Designing a minibinder against a bacterial ribbon-helix-helix domain-containing protein

Target, a ribbon-helix-helix domain-containing protein: MSKTIERVQTGIRIEKRLLKVLKGLAEHLDMSVGDLIEGIALHSFENQPPFSKETLAKIEQLKSVYDLELSAQDSHTFKEPDGGGDL

Starting binder: GKRRRKEMIKIVKAMYKEFKSIMEPTAVELADAILAKIDVLEEKLEAATASGDEKKIKKYEKMIAGLLQLALELIEKQIAKHEAAEAAANQ

All structures and binding outcomes here are computed predictions, not measurements.

What happens when the binder takes E24A in a loop and T26S in helix 2?

Result: The modelled interaction gets stronger, and this candidate becomes the baseline. Binder E24 sits near target E27, acid beside acid, whereas alanine makes no lasting contact. Serine keeps threonine's hydrogen bond to target E27. Relief of charge repulsion is a likely explanation, though neither substitution is tested alone.

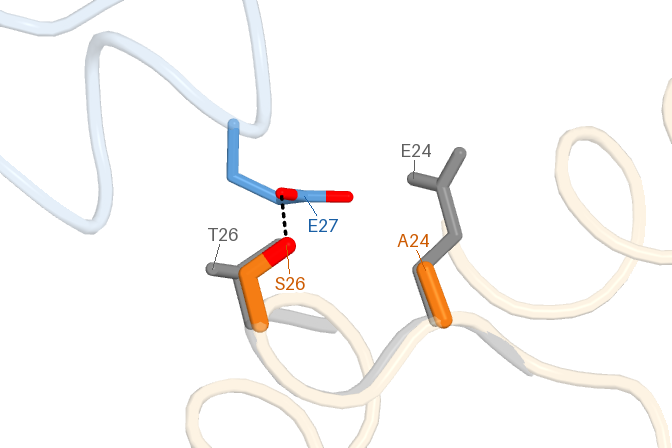
E24A and T26S near target E27, with old side chains gray, new ones orange and target residues blue. The close-ups each come from a single predicted structure, whose polar contacts are dashed; the text counts only contacts that most of the models share.

How does the binder respond to A27E and L30I, both in helix 2?

Result: The predicted interaction is much weaker, so the baseline stays. Isoleucine rests against target G24 and E27 as leucine does, but the new glutamate presses a negative charge against target E27, which probably repels it. Binder S26 and Q78 also lose their hydrogen bonds to that residue.

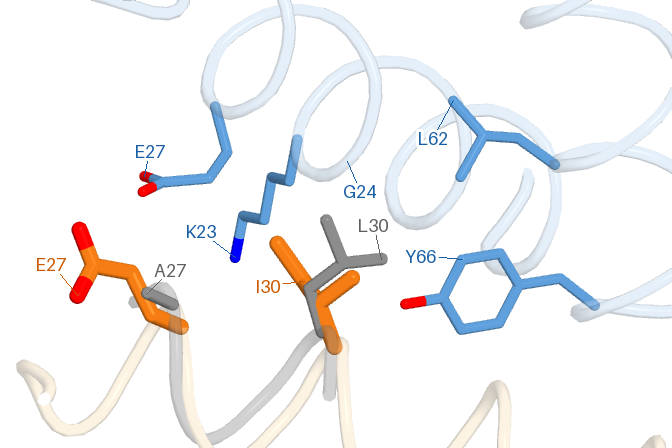
A27E and L30I with target G24, E27 and their neighbours.

What follows from E29L in helix 2 with L70P and K77R in helix 3?

Result: The modelled interaction weakens sharply, and the candidate is dropped. In the baseline, binder E29 and L70 only graze the target, while K77 hydrogen-bonds to the backbone of target H28. The candidate cannot be placed reliably, so its contacts are unknown. Proline may disrupt helix 3.

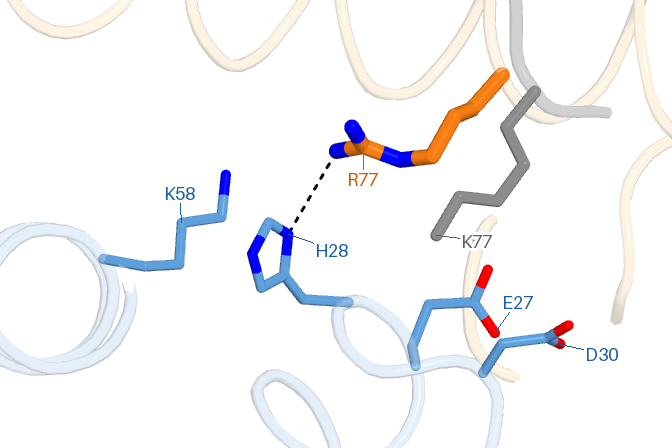
K77R with target E27, H28, D30 and K58.

Do R3S, K37A and L70F, in helices 1, 2 and 3 respectively, change anything?

Result: Predicted strength is essentially unchanged, and the baseline stands. Alanine still touches target V65 but gives up lysine's salt bridge to target D67 and hydrogen bond to the S64 backbone. Phenylalanine settles against target H28, K58, Q61 and L62, which leucine only brushes. Binder position 3 stays uninvolved. A gain and a loss may be cancelling.

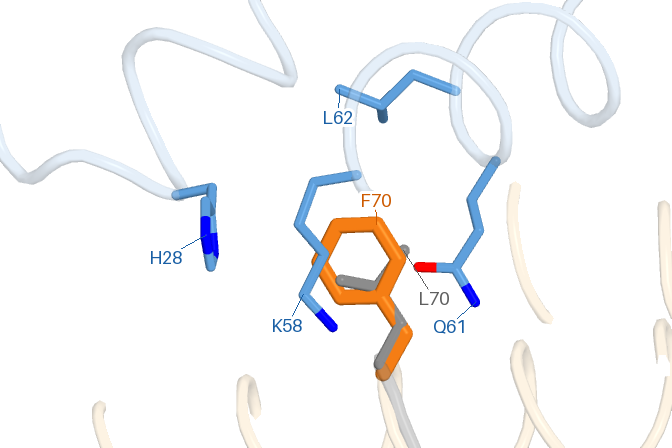
L70F among target H28, K58, Q61 and L62.

What about K37L in helix 2 together with E73K in helix 3?

Result: A far weaker modelled interaction rules this candidate out, and no dependable bound arrangement emerges. The substitutions remove the binder's salt-bridge partners for target D67 and K58, and the new lysine may also repel K58.

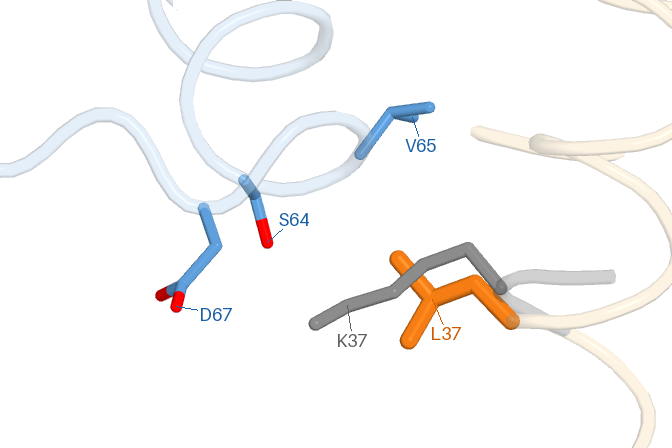
K37L beside target S64, V65 and D67.

Where does L30P in helix 2 lead, combined with L70I and E73D in helix 3?

Result: The modelled interaction gets weaker, and nothing is kept. Proline only skims target G24 and E27, and may strain its helix. Isoleucine lies against target K58 and Q61. Aspartate, shorter than glutamate, trades the salt bridge with target K58 for a hydrogen bond to H28.

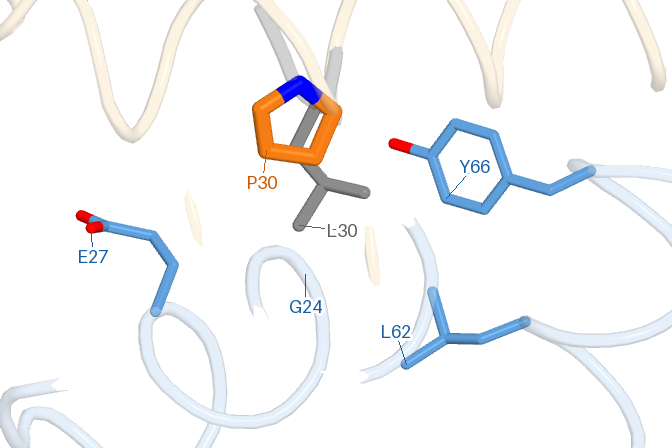
L30P with target G24, E27, L62 and Y66.

How do A24K in the loop, A33D in helix 2 and A89K in helix 3 fare?

Result: They strengthen the predicted interaction, and all enter the baseline. Binder K24 forms a salt bridge with target E27. Binder D33 retains alanine's packing against target Y66, adding a hydrogen bond to it and a salt bridge to target K20. Binder position 89 has no persistent contact either way. Complementary charges plausibly explain the gain, though the contributions cannot be separated.

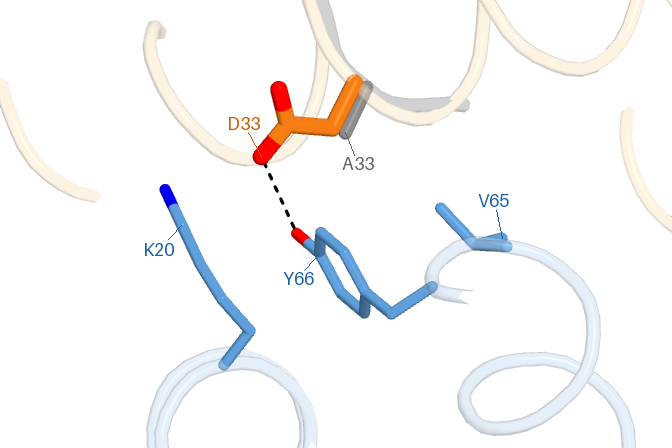
A33D near target K20, V65 and Y66.

What does pairing I11E in helix 1 with L70F in helix 3 do?

Result: The modelled interaction grows stronger, making this the baseline. Where leucine makes glancing contact, the larger aromatic ring fits against target H28, K58, Q61 and L62. Binder position 11 does not engage the target, so the ring is the likelier cause, although an indirect effect of I11E remains possible. Unlike the earlier L70F candidate, this one retains binder K37.

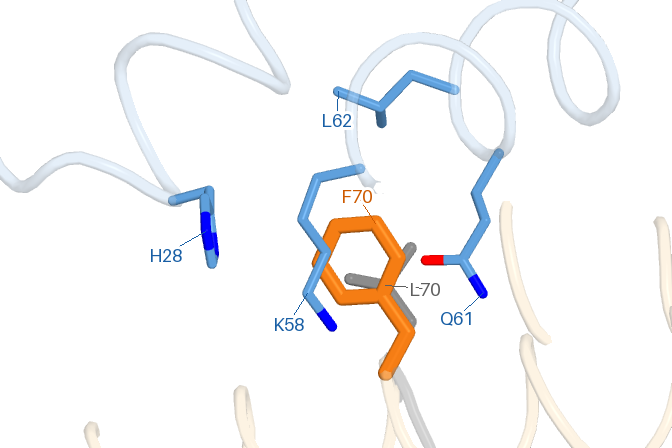
L70F beside target H28, K58, Q61 and L62.

What is the effect of L30K and K37M in helix 2?

Result: Predicted binding becomes much weaker, and both are discarded. The new lysine hydrogen-bonds to target Y66 and the K20 backbone but lacks leucine's packing against target E27. Methionine meets target Y66 in place of S64, V65 and D67. The binder shifts, and new salt bridges elsewhere apparently fail to compensate.

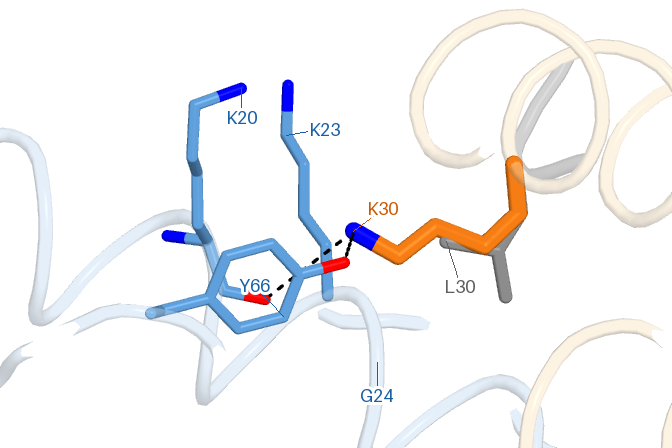
L30K near target K20, G24 and Y66, with the old binder overlaid on the new pose.

Do G1S at the binder's N-terminus and R4M in helix 1 matter?

Result: The modelled interaction holds about level, and the baseline is retained. Neither position makes a stable target contact before or after, which fits the outcome.

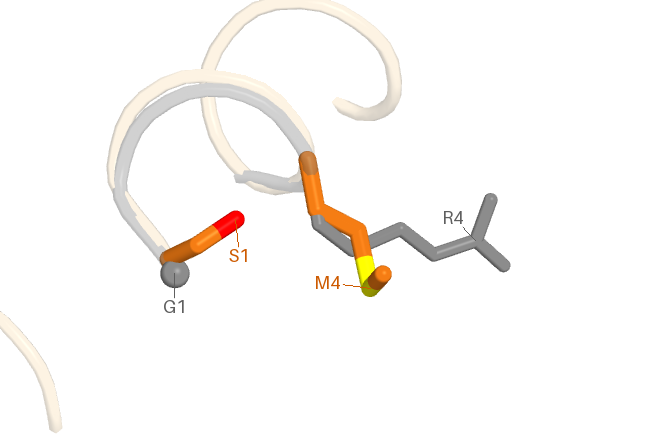
G1S and R4M, with no target residue near enough to show.

How does helix 2 handle S26R with L30H?

Result: The candidate is set aside with a far weaker predicted interaction. Arginine loses serine's hydrogen bond to target E27 and hardly reaches it, despite their opposite charges. Histidine contacts target G24 and Y66 but leaves E27, and binder K24 loses its salt bridge. The bulkier pair seems to loosen the hold on target E27.

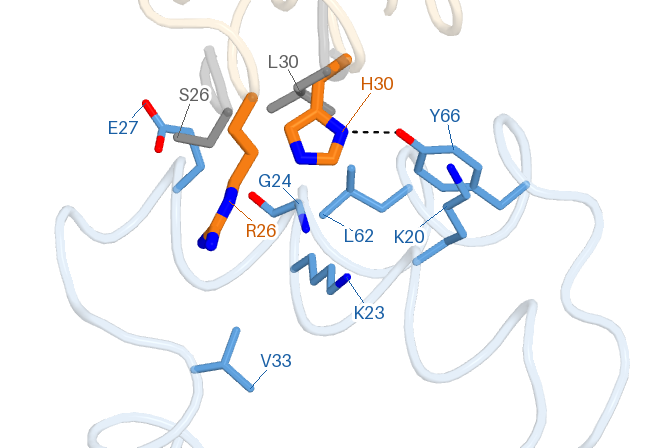
S26R and L30H around target K23, G24, E27 and Y66.

What comes of I34M in helix 2 and Q78A in helix 3?

Result: Modelled binding weakens greatly, leaving the baseline in place. The original side chains only brush target V65 and E27, respectively. Methionine now leans on target Y66, while alanine has no steady partner. Binder D33 loses its packing against Y66, and binder E29 its salt bridge to target K20, so methionine may be crowding this patch.

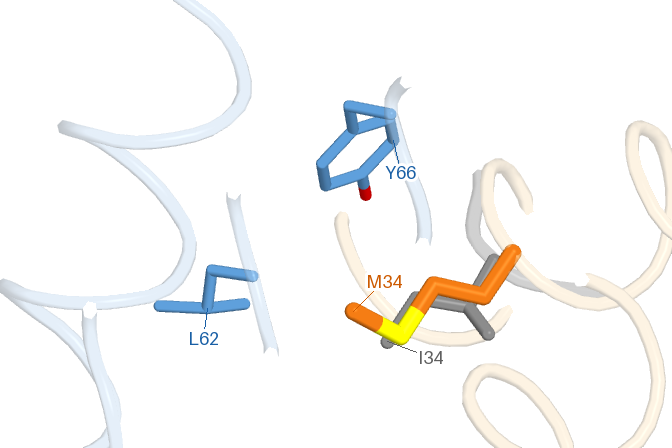
I34M near target L62 and Y66, with the old binder overlaid on the new pose.

What if helix 2 takes L30Y while helix 3 takes F70V?

Result: The predicted interaction gets much weaker, and neither is adopted. Tyrosine spreads across target K23, G24, E27 and Y66, hydrogen-bonding to Y66, while binder A27 loses its packing. Valine reaches target Q61 and L62 but misses H28 and K58. One site may be overfilled and the other underfilled.

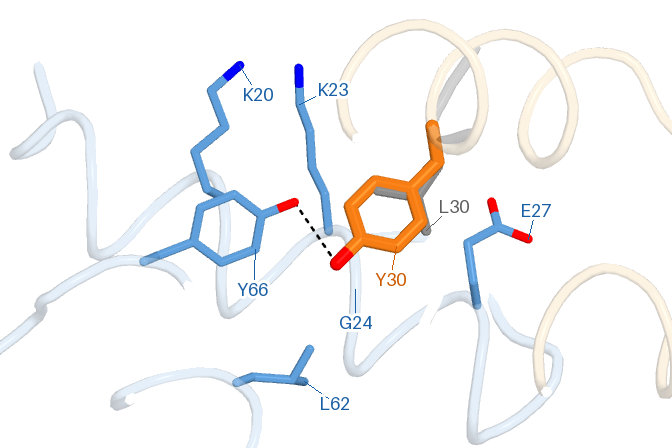
L30Y near target K23, G24, E27 and Y66, with the old binder overlaid on the new pose.

How do L30N in helix 2 and K81H in helix 3 compare with the baseline?

Result: They give a weaker modelled interaction and are not carried forward. Asparagine exchanges leucine's packing against target G24 and E27 for a hydrogen bond to Y66. Histidine hydrogen-bonds to target D30 where lysine forms a salt bridge. Either trade could be responsible.

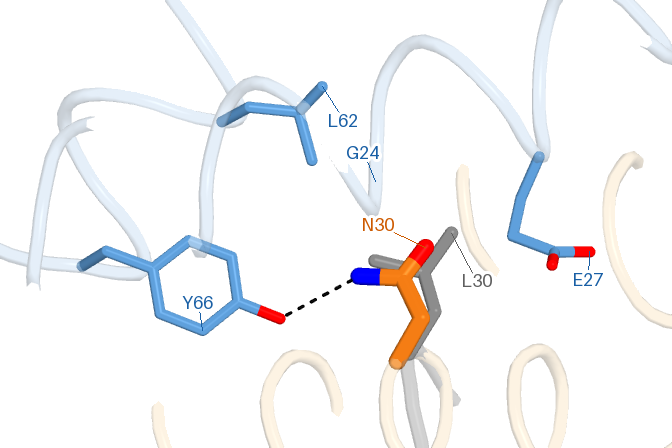
L30N with target G24, E27, L62 and Y66.

What happens with K37Q in helix 2 plus F70E and K77A in helix 3?

Result: Predicted strength falls steeply, so the baseline remains. Glutamate forms a salt bridge with target K58 but lacks the ring's broad packing. Glutamine leaves target S64, V65 and D67 for Y66, and alanine loses lysine's links to target H28 and D30. The binder changes position, probably because several anchors go together.

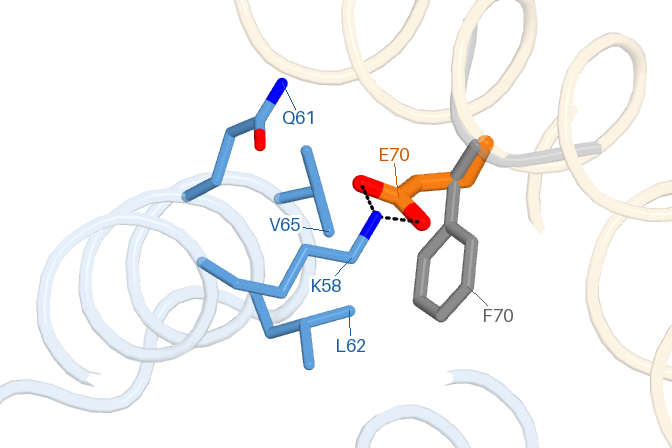
F70E near target K58, Q61 and L62, with the old binder overlaid on the new pose.

What do E29Q and K37L in helix 2 do alongside K77A in helix 3?

Result: The modelled interaction weakens, and the candidate is passed over. Salt bridges to target K20, D67 and D30 disappear, a likely cause, although leucine still lies against target S64 and V65. Since K37L permits a defined complex here, E73K may explain the earlier loss of one, but the backgrounds differ.

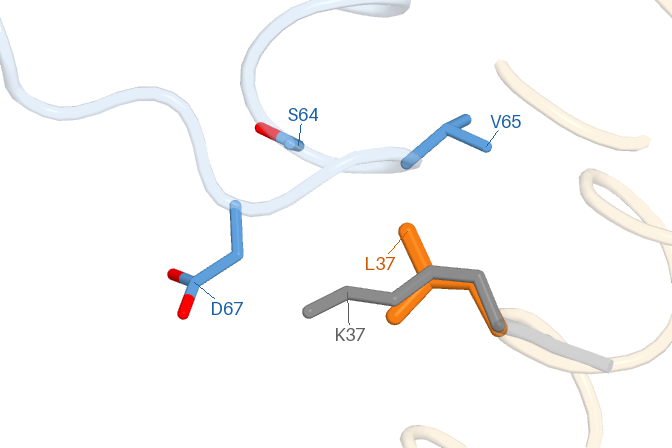
K37L with target S64, V65 and D67.

How does S26M in helix 2 combine with K77Y in helix 3?

Result: Predicted binding is weaker, and the baseline holds. Methionine touches target K23 instead of hydrogen-bonding to E27. Tyrosine rests against target D30 and hydrogen-bonds to it, but lacks lysine's salt bridge and bond to the target H28 backbone. The lost polar contacts seem to outweigh the added packing.

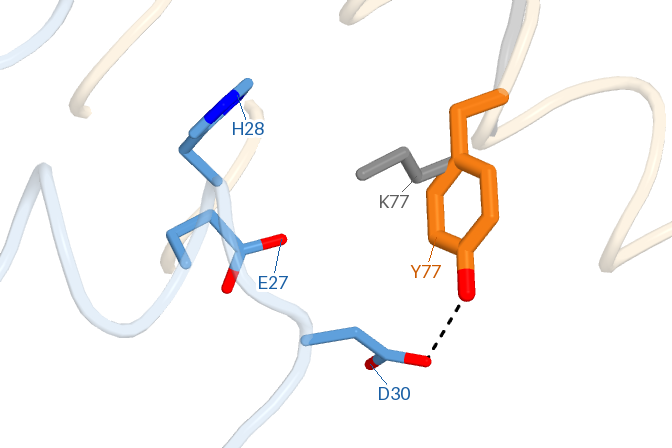
K77Y near target E27, H28 and D30.

The best design carries I11E, E24K, T26S, A33D, L70F and A89K. Its interface is confidently predicted, and its modelled interaction is much stronger than the starting binder's.

Final binder: GKRRRKEMIKEVKAMYKEFKSIMKPSAVELADDILAKIDVLEEKLEAATASGDEKKIKKYEKMIAGLLQFALELIEKQIAKHEAAEAAKNQ

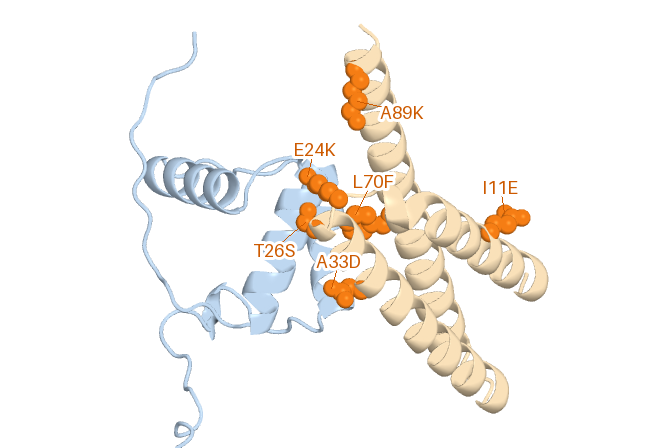
The final complex, with the target pale blue, the binder pale orange and side chains that differ from the start as orange spheres.

The predictions favor a binder that packs helices 2 and 3 against the target and surrounds that packing with complementary charges. Near target E27, they favor lysine at binder position 24, a small hydroxyl side chain at 26, alanine at 27 and leucine at 30. Binder F70 supplies an aromatic ring for target H28, K58, Q61 and L62, while binder L67 covers target V65. Acidic binder E29 and D33 meet target K20, with D33 also bonding to Y66, and binder E73 meets target K58. Binder K37 pairs with target D67, and binder K77 and K81 with target D30.

The predictions disfavor acids beside target E27, proline in the interface helices, long side chains at binder positions 26 and 34, and lost salt bridges. Every candidate replacing binder L30 has a weaker modelled interaction. Because the substitutions come in groups, these preferences for individual positions remain inferences.